# Reading a Minibinder Interface on Asp/Glu Racemase

A charged glutamate sits among the alanines and leucines of one helix in our target, Asp/Glu racemase from Sulfitobacter. That helix and its neighbors form the site for a 68-residue minibinder. All structures and binding effects here are computed predictions rather than laboratory measurements.

Target sequence: MASIICLHTARVHVATFAALFGEAGFAGTVDHVVRPGLLARARASGAGAVRADLDRTVDDMAGADAVLCTCSTLGPLIDDLARTDPRLVRIDRPMMTRAATLGGAALVVICLDSTRAATLDLLHDIAAQKDVDLRAEPLLCAEAWPLFEAGRTDDFARALAAKVRHKVAQRQDLRSVVLAQASMMGAQDHLADIGLPVLSSPPLAVDRAIAIARS

Starting binder: MSLSAAAIGDDESIRREIGIMGMRILSALERQLERELAESAGSLDPDERRELERMLELVRQRKAIKAR

This is the structural model for those sequences.
Amino acid sequence: MASIICLHTARVHVATFAALFGEAGFAGTVDHVVRPGLLARARASGAGAVRADLDRTVDDMAGADAVLCTCSTLGPLIDDLARTDPRLVRIDRPMMTRAATLGGAALVVICLDSTRAATLDLLHDIAAQKDVDLRAEPLLCAEAWPLFEAGRTDDFARALAAKVRHKVAQRQDLRSVVLAQASMMGAQDHLADIGLPVLSSPPLAVDRAIAIARS
Amino acid sequence: MSLSAAAIGDDESIRREIGIMGMRILSALERQLERELAESAGSLDPDERRELERMLELVRQRKAIKAR
């Protein structure tokens, strides 16, 4: 029987990902491991400080067919470990890979200008590695971010969707929309009718973990 | 492994988490929480059970808001 472990750094995500795996129809087992200390130490001392602990944590999961790390802060370490452990899934890599595979012009929605370069560089690096033509165009929605911080998640989703819809109406060459932060997932429901793939990280990460576990 | 005590954050964290979900995912989460509460009746610590019940209540409230 295929088995997946989700590695979380916040307890609230366990139920979320259990629901996502249920919706995907995965018949195997999904176990959840929560390590809040990894995130706390990464924030206090940098991601390098937790590398050895993360490596040991993943090594203790040798029985799992796939391991999905849902913490975006640990993502670069997961990518690095995945070079020698192909079971590992970084939360946002399946989304970026899908955008690169679709190719062409991708509208990349960002709320924090400080994350712009890293977000675009990751997507361009994936596209170059796969030898596909991708042009990533950022859409900075910084004015909407205070709505999310205030807990106004519906207003946030609608503000993002409105800005995306306006941009898509101006651009006939877009092939996809990338919601670069997991907080933006609610905007997908407001964009179902725009005729373009609108990508978010959690469902695609779940699909990838299932594909690995079945292979 | 179950959703029990390891799955629960504070109310603000829960509201942010469910606030980004669409109706399909919210309904799946509701079903998962209902199953967990039913299948672990009597085996959960009372605090853990209350936390799952609180999450289920918040999910149901959120679904009602999205349904109008």

Each mutant carries replacements in the binder and is compared with the reference, the best design so far, initially the starting binder.

## 1. R16T/L29S

Problem: Is predicted binding lost with R16T/L29S?

Solution: Yes, it declines sharply, and no reliable pose emerges. In the reference, binder Arg16 in helix 1 hydrogen-bonds to the backbone of target Phe148 and Glu149, while Leu29 in helix 2 covers target Ala15 and Ala19. Threonine probably lacks the reach, and serine the nonpolar bulk.

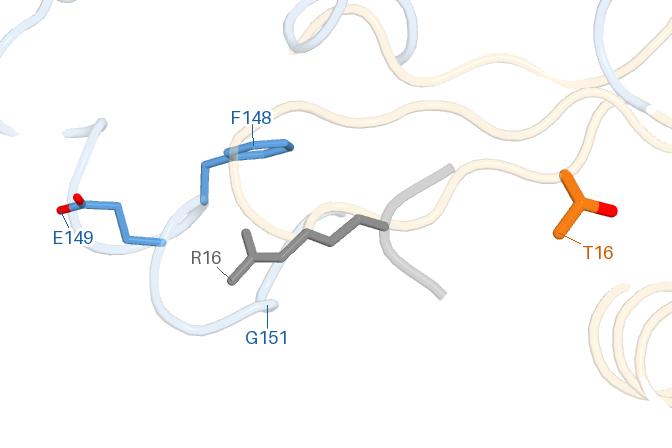
R16T overlaid on the reference pose near target Phe148, Glu149 and Gly151, with the old side chain gray, the new one orange and target residues blue. Here and below, any dashes link polar atoms that lie close in one sampled model; the text follows the consensus of the predictions, so the two can differ.

## 2. I25F/Q32I

Problem: What is I25F/Q32I likely to do to binding?

Solution: Likely nothing, so the reference stays. In helix 2, Phe25 meets target Leu20 and Glu23 as isoleucine did. Ile32 keeps target Ala18 and adds Ala19, but binder Leu29 loses Ala19, and Leu3 and Arg16 also shed contacts. Gains and losses may cancel.

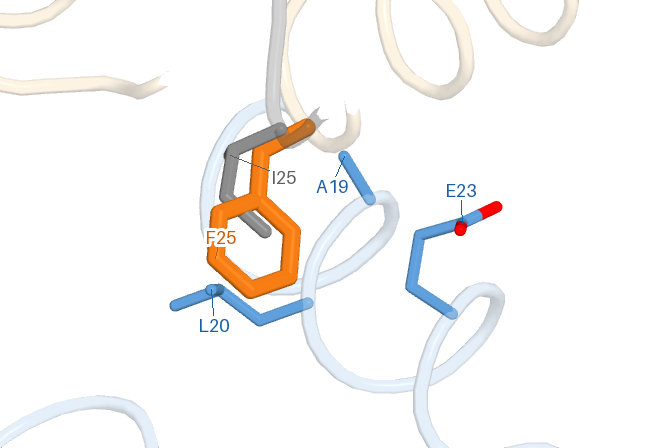
I25F beside target Ala19, Leu20 and Glu23.

## 3. S13N/L29F

Problem: What is the net effect on binding when the reference becomes S13N/L29F?

Solution: A large predicted loss, with no dependable pose. Binder Ser13 in helix 1 only grazes target Val12, whereas Leu29 rests on target Ala15 and Ala19. A rigid ring may fit poorly there, though the asparagine could also be responsible.

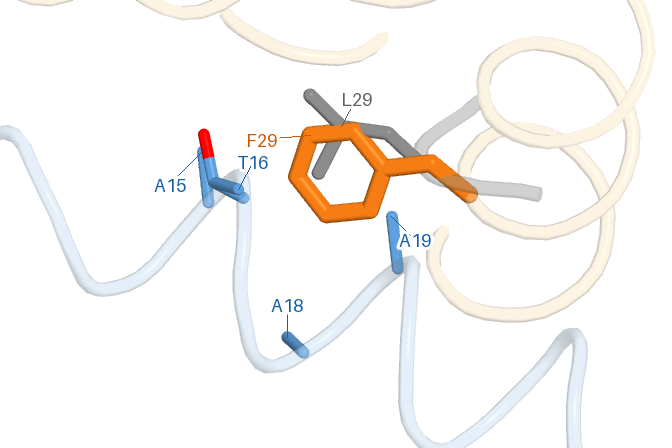
L29F beside target Ala15, Thr16, Ala18 and Ala19.

## 4. G22K/A28F

Problem: Briefly: G22K/A28F and binding?

Solution: Predicted to impair it severely, leaving the placement uncertain. The binder's Gly22 lies in a loop near target Asp189, and its Ala28 in helix 2 touches target Glu23. Lysine might restrict the turn, or phenylalanine might crowd the target helix.

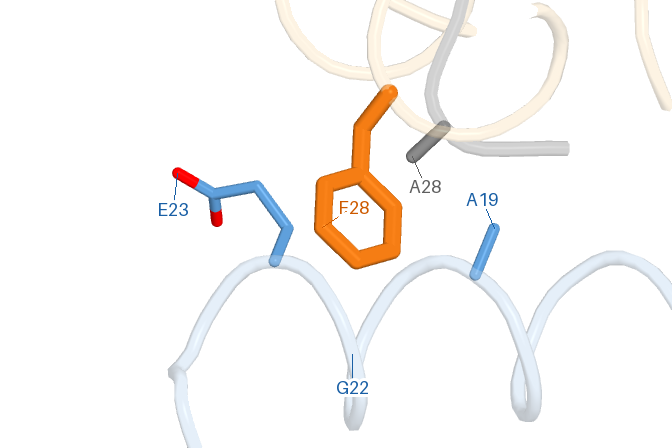
A28F beside target Ala19, Gly22 and Glu23.

## 5. A6Q/R24E

Problem: Does A6Q/R24E compromise recognition of the target?

Solution: Yes, predicted recognition is badly compromised. Binder Arg24 in helix 2 forms a salt bridge with target Glu23; Glu24 hardly reaches it, plausibly because like charges repel. Gln6 gives up alanine's faint loop contacts with target Arg11 and Val14, and binder residues 16, 17 and 25 also lose contacts.

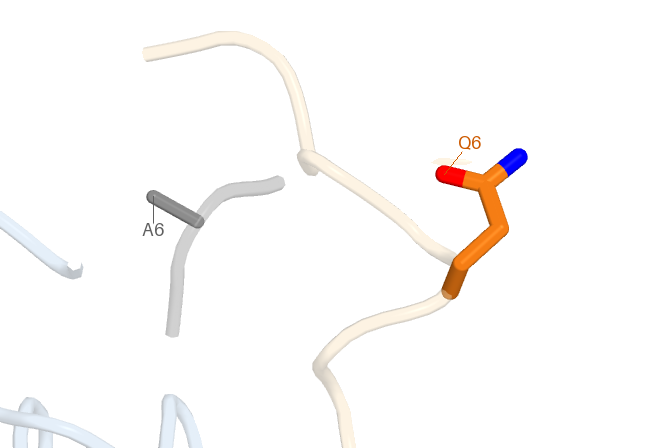
A6Q, with the old binder overlaid on the new pose and no target residue near enough to draw.

## 6. A7M/R62L

Problem: Does A7M/R62L disrupt the binder's association with the target?

Solution: Yes, modelled association weakens. Met7 turns a glancing loop contact into packing against target Ala15, but uncharged Leu62 in helix 3 cannot keep arginine's salt bridge to target Asp154. That loss may outweigh the gain, although contacts also shift elsewhere.

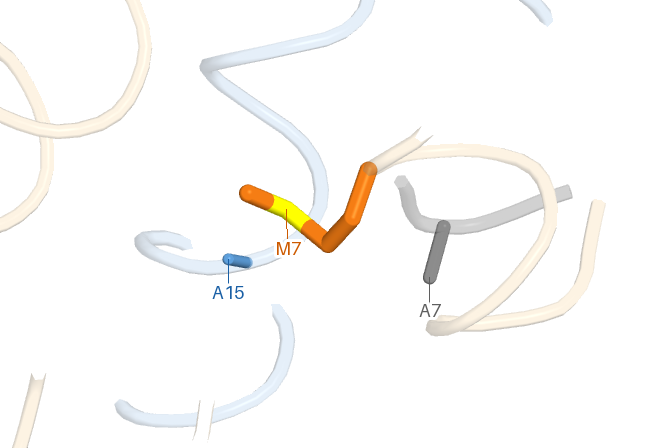
A7M beside target Ala15, with the old binder overlaid on the new pose.

## 7. L3F/I25V

Problem: Is predicted binding lost with L3F/I25V?

Solution: Yes, it declines. Leu3, in the binder's first loop, spans target Val14, Ala15 and Ala18; phenylalanine retains only Val14. The shorter Val25 keeps target Leu20 but loses Glu23. Both seem to cover the target helix less well.

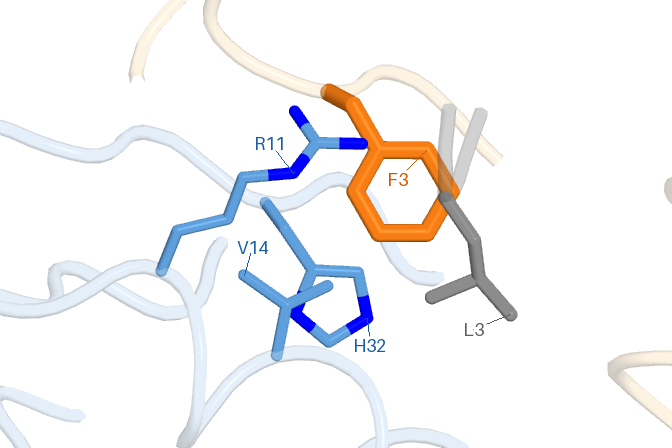
L3F beside target Arg11, Val14 and His32, with the old binder overlaid on the new pose.

## 8. I8G/I25Q

Problem: What is I8G/I25Q likely to do to binding?

Solution: Likely enhance it, and this mutant becomes the reference. Gln25 preserves the packing against target Leu20 and Glu23 and adds a hydrogen bond to Glu23. Its carbon chain and amide tip appear to suit this half-nonpolar, half-charged spot. Binder Met21 also gains target Ala15 and Ala19. Gly8 gives up only a faint loop contact with target Arg11 and may share the credit.

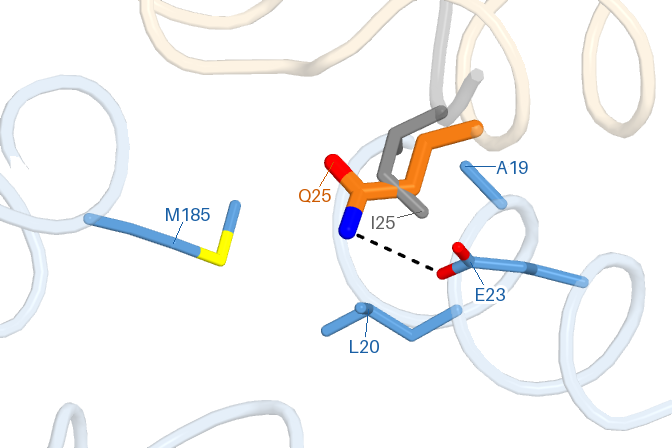
I25Q beside target Ala19, Leu20, Glu23 and Met185.

## 9. R16N/E17Q

Problem: What is the net effect on binding when the reference becomes R16N/E17Q?

Solution: A large computed loss, without a trustworthy pose. In the reference's helix 1, Arg16 leans on target Phe148, while Glu17 touches target Val12 and hydrogen-bonds to His13 and Thr16. Asparagine may be too short, and glutamine removes a charge; their effects cannot be separated here.

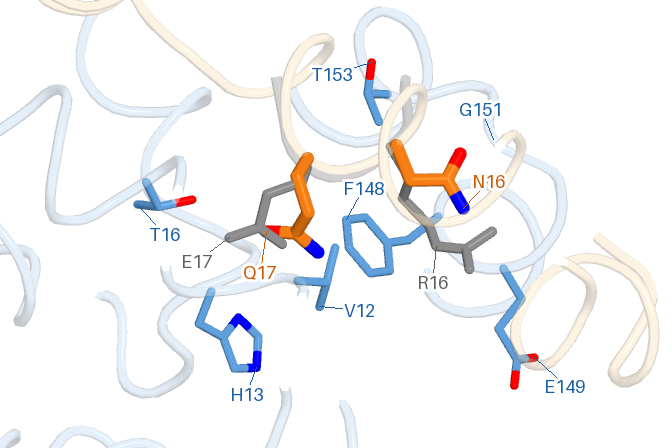
R16N/E17Q overlaid on the reference pose near target Val12, His13, Thr16, Phe148, Glu149, Gly151 and Thr153.

## 10. A6L/E17Q

Problem: Briefly: A6L/E17Q and binding?

Solution: Expected to impair it greatly, with no clear pose. Binder Ala6 now fits against target Val14, where leucine may be too bulky. E17Q again alters the partner of target His13 and Thr16, but is still untested alone.

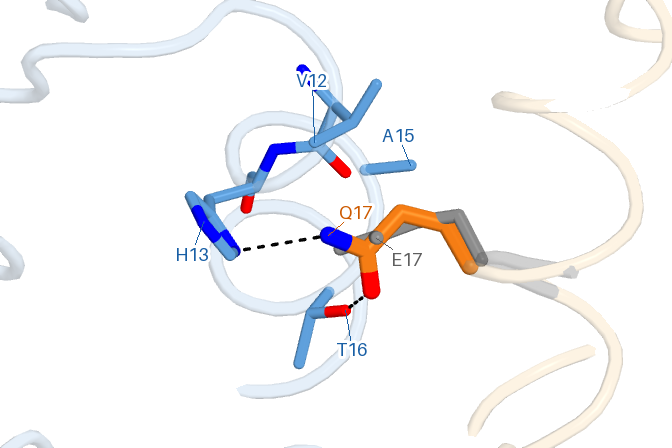
E17Q beside target Val12, His13, Ala15 and Thr16.

## 11. L3W/R62Q

Problem: Does L3W/R62Q compromise recognition of the target?

Solution: Yes, severely in the prediction, which finds no convincing pose. Binder Leu3 now just brushes target Val14 and Ala18, and tryptophan may not fit there. Glutamine at 62, like leucine earlier, lacks the charge to pair with target Asp154.

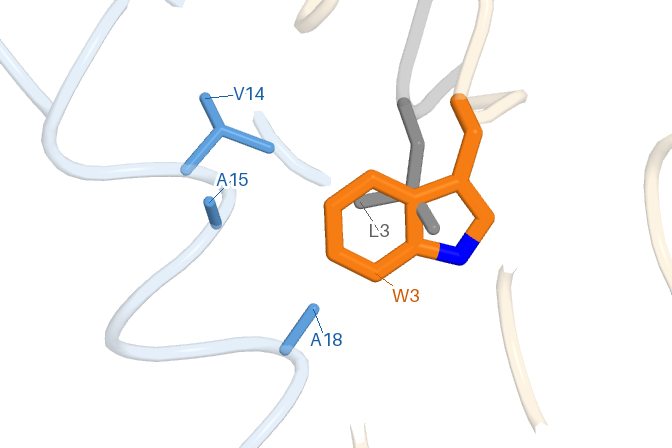
L3W beside target Val14, Ala15 and Ala18.

## 12. M21W/A28Q

Problem: Does M21W/A28Q disrupt the binder's association with the target?

Solution: Yes, predicted association is heavily disrupted and the pose is unresolved. The binder's flexible loop residue Met21 lies across target Ala15, Thr16 and Ala19, and its Ala28 sits against target Gly22. Both replacements add bulk where room is probably scarce.

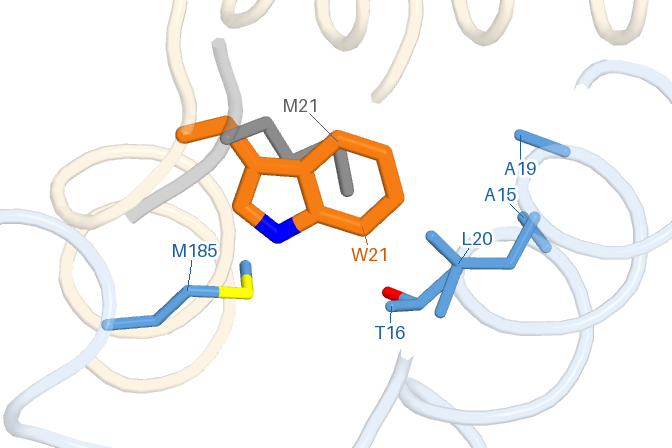
M21W beside target Ala15, Thr16, Ala19, Leu20 and Met185.

## 13. L3I/I20V

Problem: Is predicted binding lost with L3I/I20V?

Solution: Yes, it falls steeply, with no reliable placement. Binder Ile20 in helix 1 nestles against target Ser183 and Met185 and makes a backbone hydrogen bond with Gly186. Valine may underfill this spot. Leu3's contacts are light, but its replacement could contribute.

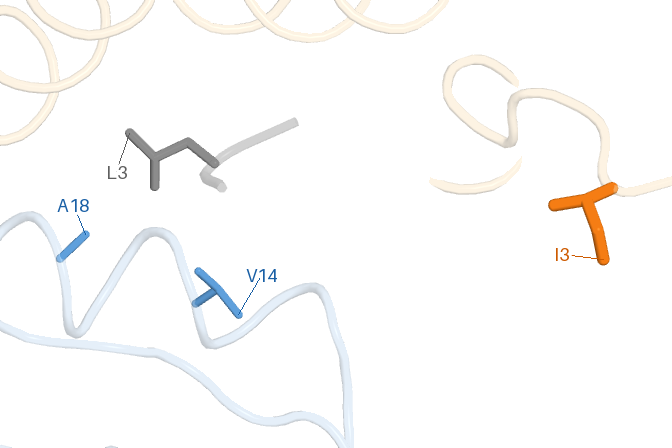
L3I overlaid on the reference pose near target Val14 and Ala18.

## 14. A7V/E17Q

Problem: What is A7V/E17Q likely to do to binding?

Solution: Likely enhance it, making this the new reference. Val7 skims target Arg11, where alanine had no stable contact. Gln17 keeps target Val12 and the hydrogen bond to Thr16 but loses His13. Binder Ser13 gains target Val12, and Arg16 gains Gly151 and Thr153, so helix 1 may sit better, though the contacts do not fully explain the gain. E17Q is evidently tolerable here, which shifts suspicion to its earlier companions, R16N and A6L.

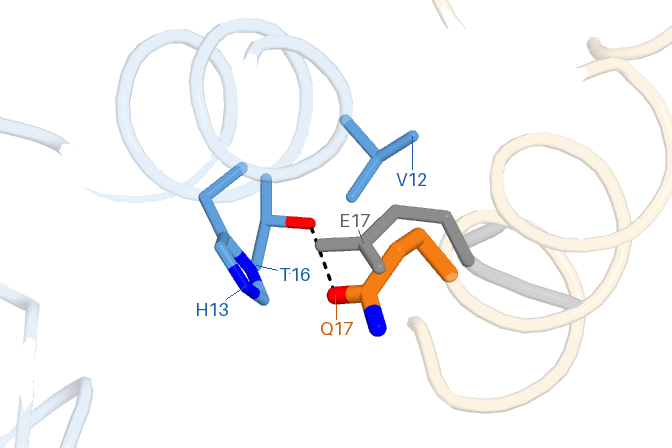
E17Q beside target Val12, His13 and Thr16.

## 15. V7G/L29S

Problem: What is the net effect on binding when the reference becomes V7G/L29S?

Solution: A large predicted loss, and the pose becomes uncertain. Glycine may loosen the binder loop near target Arg11, while serine removes Leu29's nonpolar cover for target Ala19. Every mutant replacing Leu29 fares badly, suggesting that its size and shape matter.

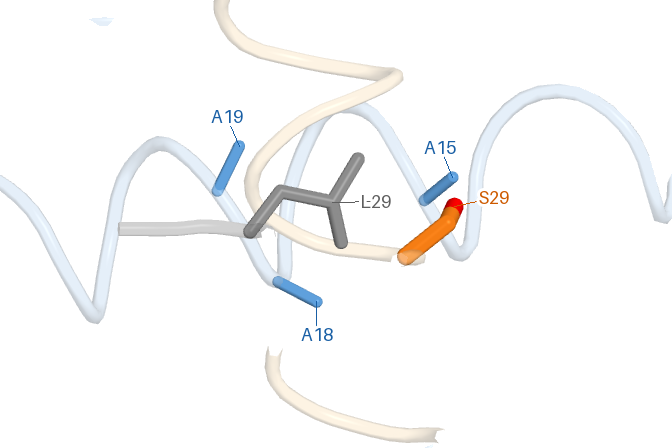
L29S overlaid on the reference pose near target Ala15, Ala18 and Ala19.

## 16. D10E/I20V

Problem: Briefly: D10E/I20V and binding?

Solution: Modelled to impair it sharply, with no credible pose. Binder Asp10, in a loop, is only marginally in touch with target Val12. I20V again shortens the side chain against target Ser183 and Met185, making it the likelier cause.

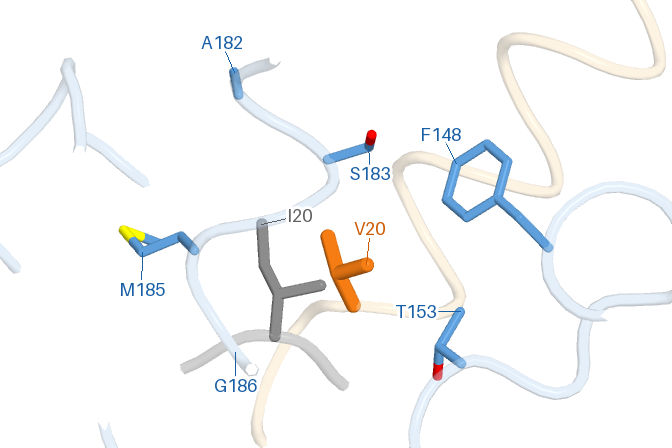
I20V beside target Phe148, Thr153, Ala182, Ser183, Met185 and Gly186.

## What this target wants

The best design is mutant 14, carrying A7V/I8G/E17Q/I25Q. It has a confidently modelled interface and is predicted to bind far better than the starting binder.

Final binder: MSLSAAVGGDDESIRRQIGIMGMRQLSALERQLERELAESAGSLDPDERRELERMLELVRQRKAIKAR

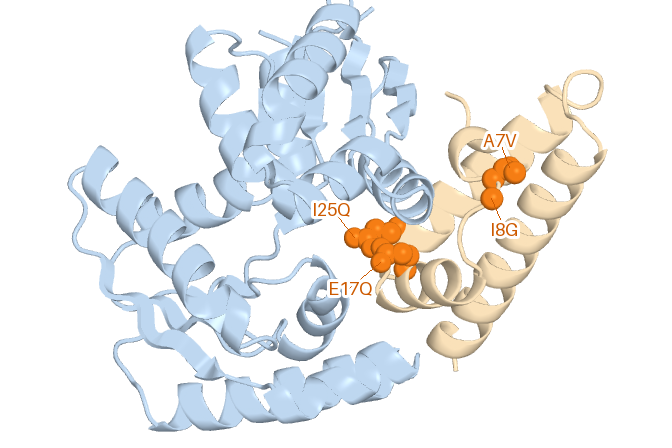
The final complex, with the target pale blue, the binder pale orange and side chains that differ from the start as orange spheres.

Because replacements come in pairs, each single-position preference is an inference. The predictions favor binder arginines at 24 and 62, paired with target Glu23 and Asp154, and a long Arg16 against target Phe148, Gly151 and Thr153. They favor glutamine at 25, hydrogen-bonding to target Glu23, and a polar residue at 17 that bonds to target Thr16.

For nonpolar packing, they favor binder Ile20 against target Ser183 and Met185, Met21 and Leu29 over target Ala19, and small alanines at 6 and 28, facing target Val14 and Gly22.

They disfavor removing or reversing the salt-bridge charges, shortening binder residues 16, 20 or 29, and placing bulky rings at 3, 21, 28 or 29.